Scientist: The target is the protein listed as dinitrogenase iron-molybdenum cofactor, possibly one domain of it: MRIAIPSKTAEGLFAEVEEHFGKARYFTFVDVNDVGELVAIDVEEVDFEGHAPGQIPSWIKSKGADVVLTGGMGHRAIDFFNSLGIKVITGVSGVIKDVVKNFVEGRLKEQAEPCKESKSHAHP

The starting minibinder is: MSKAELIAEVERLAREIAKVVGRPPSRMPLKAYSDDNLRELIEIFQGVLRRVRREARRRAKASGAANQ

This is the structural model for those sequences.
């Protein structure tokens, strides 16, 4: 499985997640095996100008990514990733090595569980 | 170790991991990494190499490979 993570710097596992997907200048690609163990890291710079719709998702697909972990992403981009067969997990922040660990241990999916009802009964 | 020596060790470990797992080696702009990050990456890759070698040995044993 190949995990794609928008990155603030080119430092790979030591970079922070770029929380605004469309602003990312780097992507860190992490390969994990069947038991969730890291086996490779590739760091790539986004080196094209222009932001044609779907250009970044298509580029990530061409790199062989199966899932994207990001802080935030617009619904149109999420839909485009899903149409390419790429899963998107949002609400992700922090240092990439920690993010990858949390993902392979199943903790990010638990955070993505929907809040059913935000029935806030404000009362003293 | 010098920075050049730290980079060379990361690259050596990446090649060793690649040989075991049958994939191209990791590609990273290591000249931009701090010495501390390179040292940590060496420790991470040493751990990865131990684990992938152990798994390869387990698969060979479970398959009943000749010459065990």
């Amino acid at each position: 499985m190949r995990i794609a993570i928008p990155s603030k710097t080119a430092e790979g596992l030591f970079a922070e997640v770029e929380e605004h997907f469309g602003k990312a200048r780097y992507f860190t690609f992490v390969d994990v095996n069947d038991v969730g163990e890291l086996v490779a890291i590739d760091v790539e710079e986004v080196d094209f100008e222009g932001h044609a719709p779907g250009q970044i998702p298509s580029w990530i697909k061409s790199k062989g990514a199966d899932v994207v972990l990001t802080g935030g992403m617009g619904h149109r981009a999420i839909d485009f990733f899903n149409s390419l067969g790429i899963k998107v997990i949002t609400g992700v922040s922090g240092v990439i090595k920690d993010v990858v660990k949390n993902f392979v241990e199943g903790r990010l999916k638990e955070q993505a569980e929907p809040c059913k009802e935000s029935k806030s009964h404000a009362h003293p | 170790m010098s920075k050049a020596e730290l980079i060379a060790e990361v690259e050596r470990l990446a090649r060793e991991i690649a040989k075991v797992v049958g994939r191209p080696p990791s590609r990273m702009p290591l000249k931009a990494y701090s010495d501390d990050n390179l040292r940590e990456l060496i420790e991470i890759f040493q751990g990865v190499l131990r684990r992938v070698r152990r798994e390869a040995r387990r698969r060979a044993k479970a398959s009943g490979a000749a010459n065990q």

How does it sit?

Colleague: All structures and binding effects here come from prediction, not laboratory measurement. The binder's loop runs along a target strand, where Ser26 and Arg27 hydrogen-bond to the backbone around target Ile41. Binder Tyr33 and the second helix gather around target Phe14, while the first helix touches target Val39.

Scientist: In the first trial, how does the binder mutation p.Ile44Asn change affinity?

Colleague: It probably lowers it. Ile44, in the second helix, rests against target Leu13 and Phe14, whereas asparagine makes no lasting contact. That greasy patch seems to need a nonpolar partner.

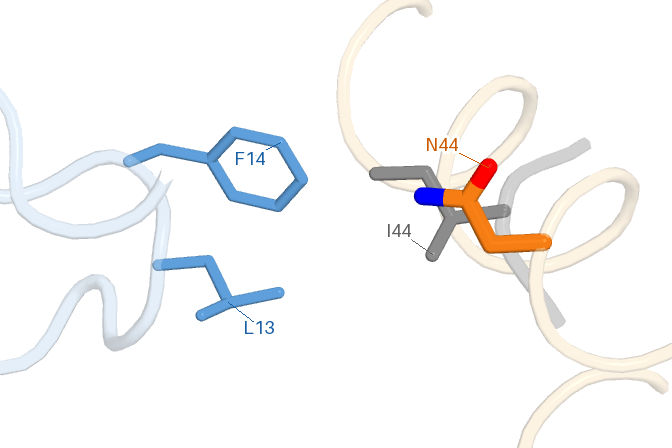
Position 44 with p.Ile44Asn near target Leu13 and Phe14, showing the old side chain in gray, the new in orange and target residues in blue. Only one of the repeated predictions is pictured each time, with dashes for its possible hydrogen bonds; the description keeps to bonds found in a majority of the models.

Scientist: Is binding better after p.Asn37Val, or not?

Colleague: Not better; it's predicted to be about unchanged. Both side chains meet target Phe14 from the second helix, so a small substitute seems tolerable. Binder Tyr33 trades hydrogen bonds to target Glu11 and Gly12 for one to Ala10.

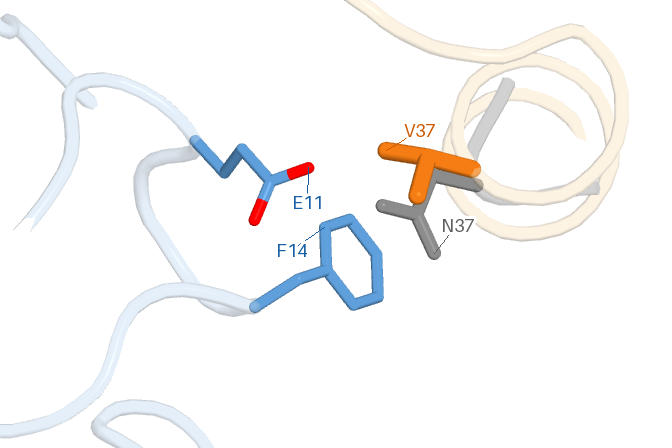
The p.Asn37Val site with target Glu11 and Phe14.

Scientist: In what direction, if any, would p.Ser26Ile move binding?

Colleague: Sharply downward, in the prediction. The loop serine hydrogen-bonds to the backbone of target Ile41, which isoleucine's side chain cannot do. The variant has no reliable placement, so blaming that bond is an inference.

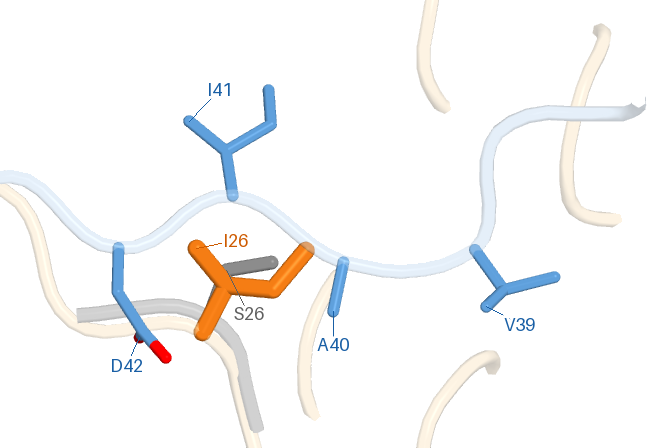
The p.Ser26Ile variant overlaid on the earlier pose, beside target Val39 to Asp42.

Scientist: Is p.Val48Ile harmful or helpful?

Colleague: Harmful, the prediction suggests. This second-helix residue extends its reach from target Leu38 to Val39 and Ile41 too, but binder Arg27 loses backbone bonds to target Ile41 and Asp42. The extra bulk may displace the loop.

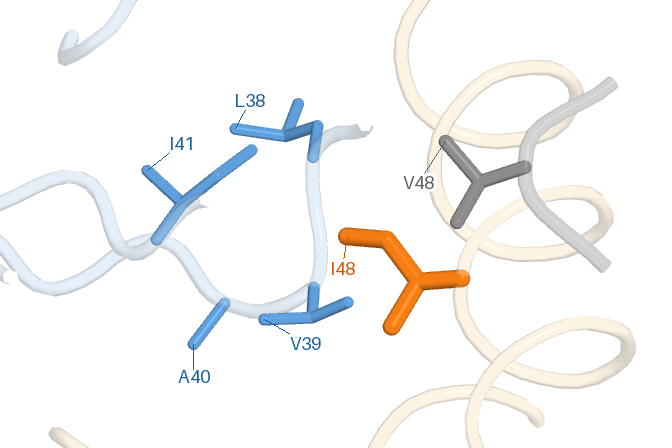
The p.Val48Ile site with target Leu38 to Ile41.

Scientist: Judge the p.Tyr33Leu variant: does binding drop?

Colleague: No, it's expected to hold steady. Leucine keeps this loop position against target Glu11 and Phe14 but gives up tyrosine's hydrogen bonds to the Glu11 and Gly12 backbone. Covering that surface may matter more than those bonds.

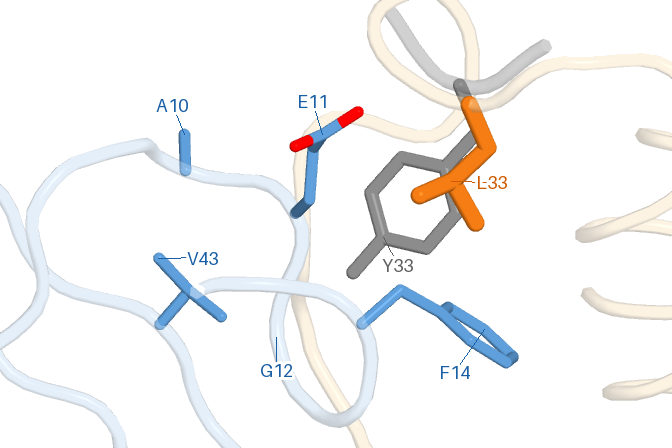
The p.Tyr33Leu site with target Glu11, Gly12 and Phe14.

Scientist: How do p.Ile17Leu and p.Arg27Tyr together change affinity?

Colleague: They probably lower it. In the first helix, position 17 loses its faint touch on target Val39. Tyr27 only grazes target Val43, giving up arginine's backbone bonds to the strand and salt bridges to target Asp42 and Glu44. That looks costlier, but the mutations aren't tested separately.

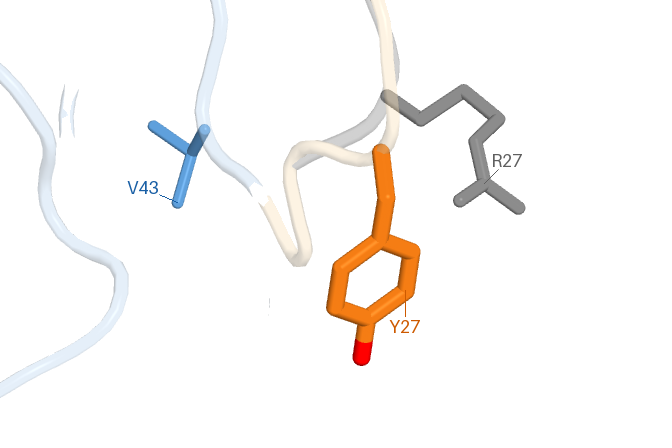
The p.Arg27Tyr site near target Val43, with the old binder overlaid on the new pose.

Scientist: Is binding better after p.Arg23Val with p.Glu40Arg, or not?

Colleague: Better, yes, as modelled, and this becomes the best design so far. Loop residue 23 gives up a salt bridge to target Asp31 and just brushes target Val39 and Ala40. Second-helix residue 40 stays against target Phe14 but loses its salt bridge to target Lys97. These losses don't explain the gain.

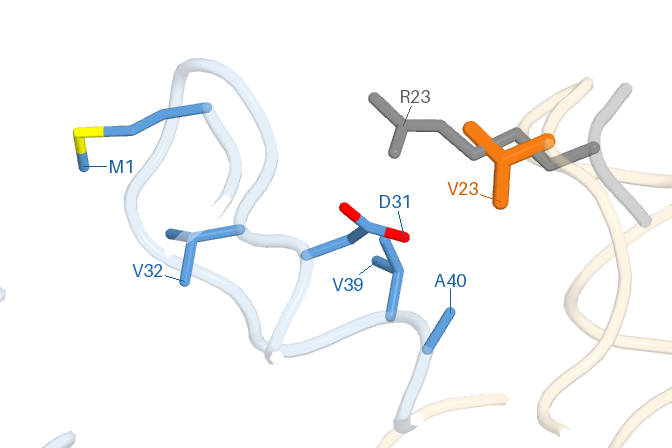
The p.Arg23Val site with target Asp31, Val39 and Ala40.

Scientist: From that design, in what direction would p.Arg27Leu move binding?

Colleague: Downward, by prediction. The binder shifts, and position 27 loses its backbone bonds to target Ile41, Asp42 and Val43, while binder Ser26 bonds to the latter two instead. The loop appears to slip along the strand.

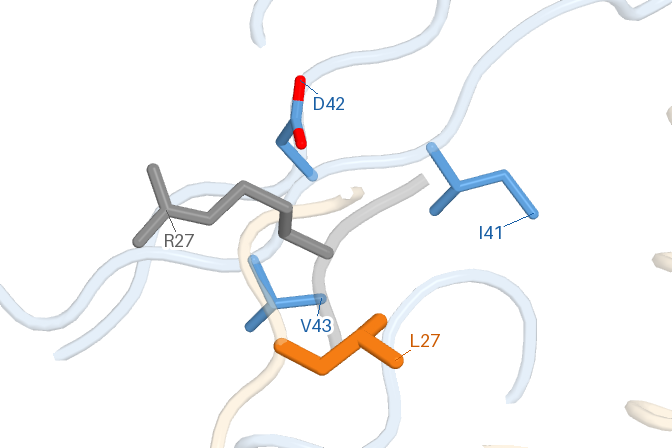
The p.Arg27Leu site with target Ile41, Asp42 and Val43.

Scientist: Is p.Ala32Val harmful or helpful?

Colleague: Neither, according to the prediction. The loop alanine has no consistent target contact, and valine only skims target Ala10 and Glu11, presumably too lightly to matter.

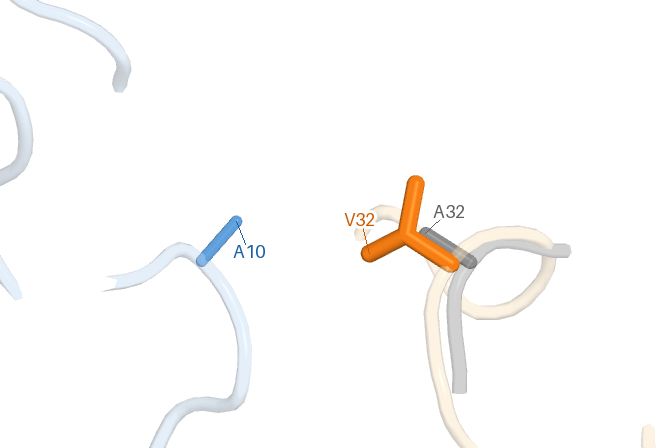
The p.Ala32Val site with target Ala10.

Scientist: Judge the reversion p.Arg40Glu: does binding drop?

Colleague: No, predicted binding holds steady. Either residue lies against target Phe14, and restoring the salt bridge to target Lys97 adds nothing evident. This points to Val23 as the source of the earlier gain. The best design so far keeps Arg40.

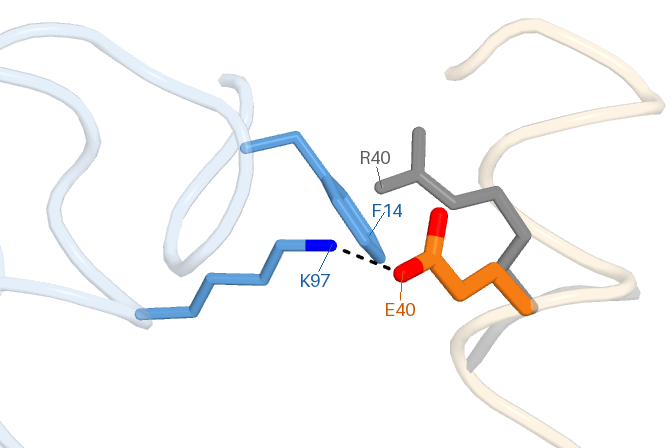
The p.Arg40Glu site with target Phe14 and Lys97.

Scientist: How do p.Val23Leu and p.Pro29Lys change affinity?

Colleague: They probably leave it about unchanged. Leu23 lightly touches target Asp31 and Val39, remaining peripheral like valine. Further along the loop, Lys29 keeps proline's contacts with target Ala10 and Val43 and adds Glu44, though without a salt bridge.

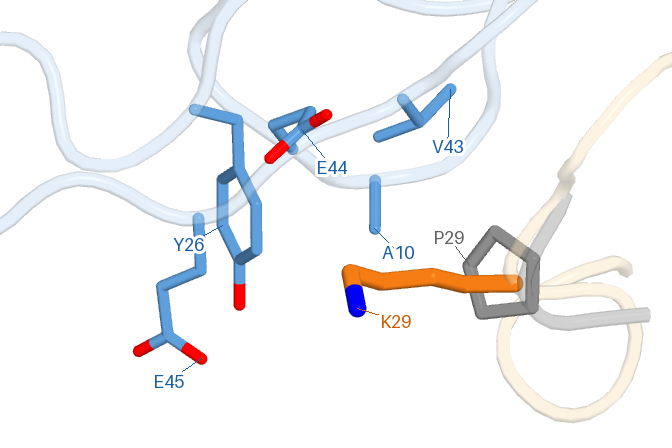
The p.Pro29Lys site with target Ala10, Val43 and Glu44.

Scientist: Is binding better after p.Ser26Arg with p.Phe45Leu, or not?

Colleague: No, it's predicted to be far worse. Arg26 trades serine's bond to target Ile41 for a salt bridge to target Asp42, but approaches the like-charged target Arg2. In the second helix, Leu45 loses phenylalanine's contact with target Ile41, and binder Arg27 also loses backbone bonds. Either mutation could be responsible.

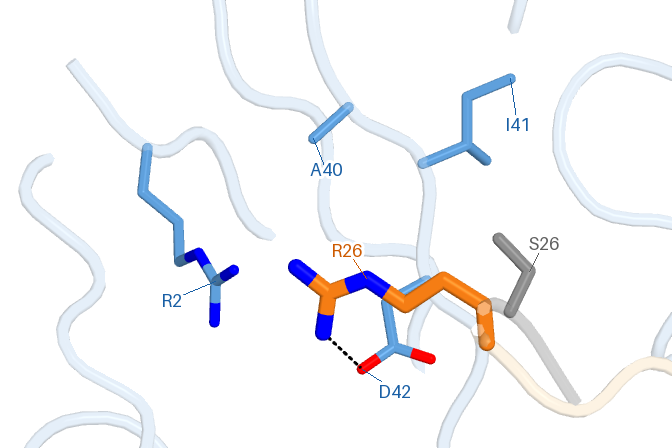
The p.Ser26Arg site near target Arg2, Ile41 and Asp42, with the old binder overlaid on the new pose.

Scientist: In what direction would p.Phe45Tyr move binding?

Colleague: Steeply downward, in the model. Both rings lean on target Ile41, so the contacts don't explain it. Perhaps the added hydroxyl is poorly accommodated in nonpolar surroundings.

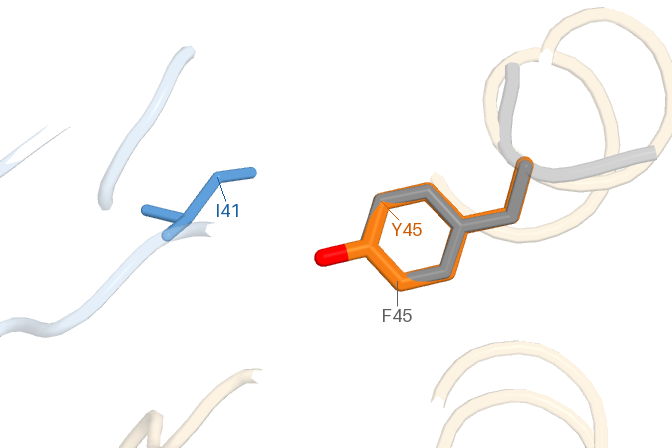
The p.Phe45Tyr site with target Ile41.

Scientist: Is p.Leu41Gln harmful or helpful?

Colleague: Helpful, the prediction says, and it joins Val23 and Arg40 in the best design so far. Leucine and glutamine both meet target Phe14 from the second helix, leaving the gain unexplained. Glutamine might suit a partly exposed spot, offering carbon to the ring and a polar tip to water.

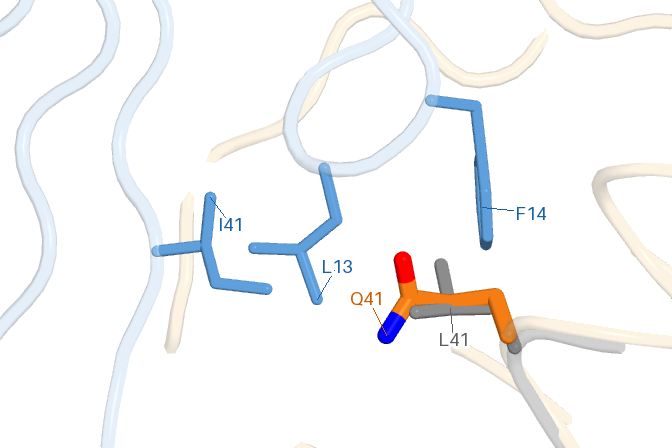
The p.Leu41Gln site with target Leu13, Phe14 and Ile41.

Scientist: Judge p.Asn37Met on that design: does binding drop?

Colleague: Yes, predicted binding drops sharply. Asn37 now hydrogen-bonds to target Glu11 as well as touching Phe14. Methionine touches both but loses the bond, and the binder shifts. Since valine was tolerated earlier, size may be the problem.

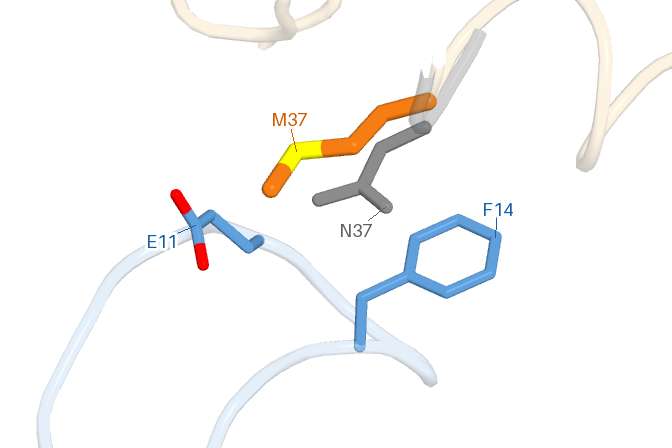
The p.Asn37Met site with target Glu11 and Phe14.

Scientist: How do p.Tyr33Thr and p.Ile44Asp change affinity?

Colleague: They probably lower it greatly. Thr33 loses tyrosine's hold on target Glu11 and Phe14, while Asp44 abandons target Leu13 and Phe14 for a salt bridge to target Lys97. I can't apportion the damage, but a charge pair seems a poor exchange for that nonpolar cover.

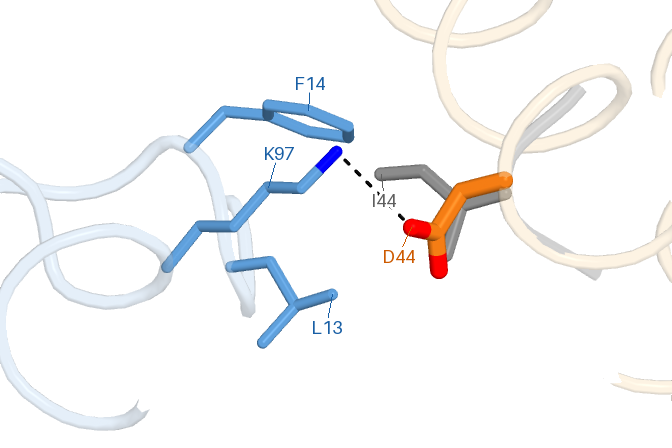
The p.Ile44Asp site with target Leu13, Phe14 and Lys97.

Scientist: Is binding better after p.Arg27His, or not?

Colleague: No, it's computed to be worse. Histidine keeps the backbone bonds to target Ile41, Asp42 and Val43, so those alone can't explain arginine's advantage. Positive charge may suit this acidic stretch, which would also fit the tyrosine and leucine results.

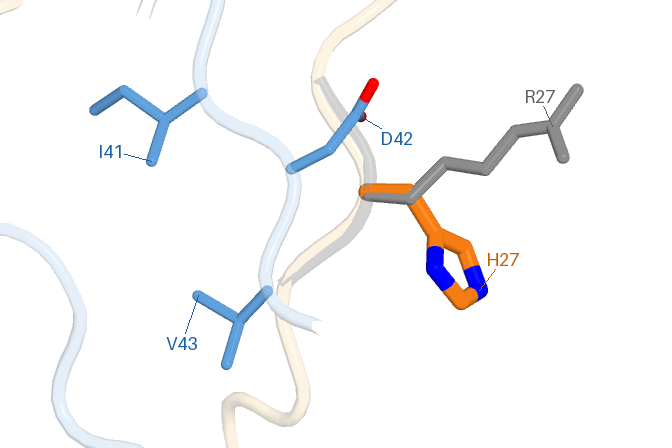
The p.Arg27His site with target Ile41, Asp42 and Val43.

Scientist: In what direction would p.Asn37Tyr move binding?

Colleague: Far downward, by prediction. Asparagine fits against target Glu11 and Phe14, whereas the tyrosine variant finds no dependable binding position. As with methionine, I suspect crowding.

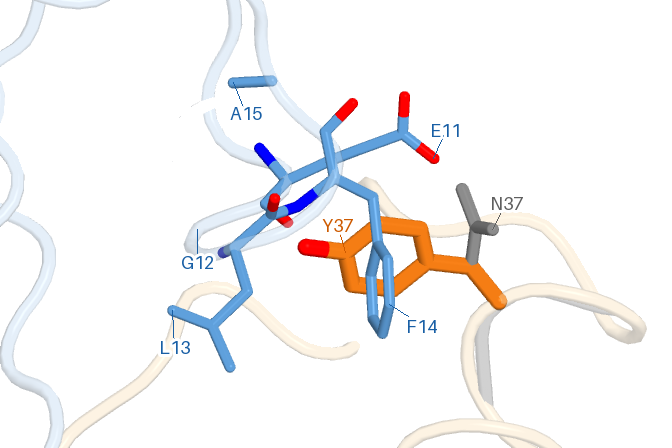
The p.Asn37Tyr variant overlaid on the earlier pose, beside target Glu11 to Ala15.

Scientist: Is p.Met28Phe harmful or helpful?

Colleague: Very harmful, the model suggests. The loop methionine nestles against target Ile41, while phenylalanine contacts target Val43 instead. A rigid ring may not fit where a flexible chain does.

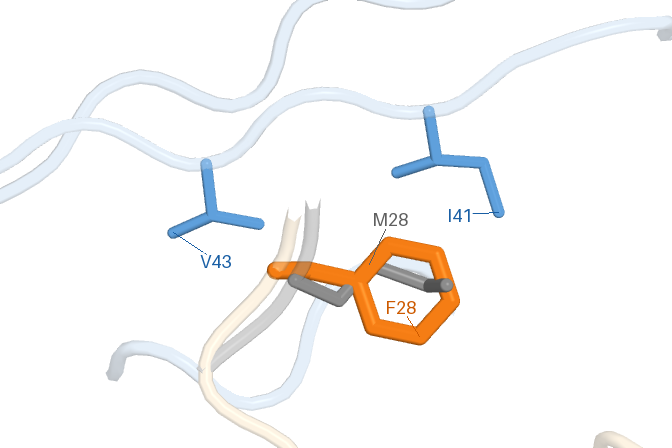
The p.Met28Phe site with target Ile41 and Val43.

Scientist: Which design comes out best overall?

Colleague: The one carrying p.Arg23Val, p.Glu40Arg and p.Leu41Gln, predicted to bind far better than the start, with a confidently modelled interface: MSKAELIAEVERLAREIAKVVGVPPSRMPLKAYSDDNLRRQIEIFQGVLRRVRREARRRAKASGAANQ

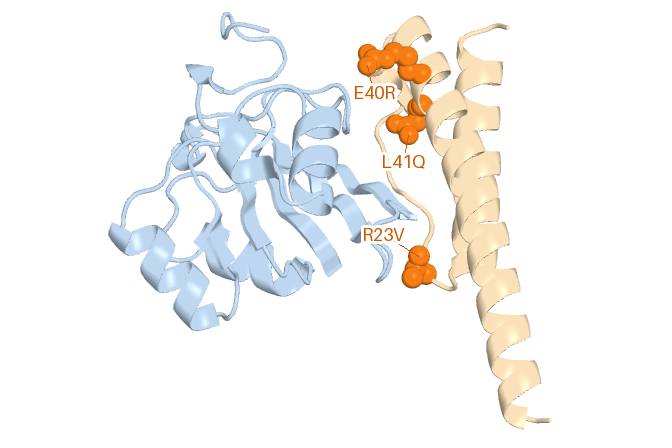
The final complex, with the target pale blue, the binder pale orange and side chains differing from the start as orange spheres.

Scientist: So what does this target want from a binder?

Colleague: The predictions favor two anchors. Along the strand around target Ile41, they favor the binder's small, hydrogen-bonding Ser26 and its backbone-paired, positive Arg27, backed by flexible Met28, nonpolar Phe45 and compact Val48. Around target Leu13 and Phe14, they favor nonpolar Ile44, a sizeable residue such as tyrosine or leucine at binder position 33, a small one at 37 and glutamine at 41. At the binder's edge, valine is preferred to arginine at 23, while 29, 32 and 40 seem permissive.

They argue against bulk at binder positions 26 and 37, a ring at 28, a hydroxyl at 45, polar residues at 44, and trading backbone bonds or nonpolar cover for salt bridges.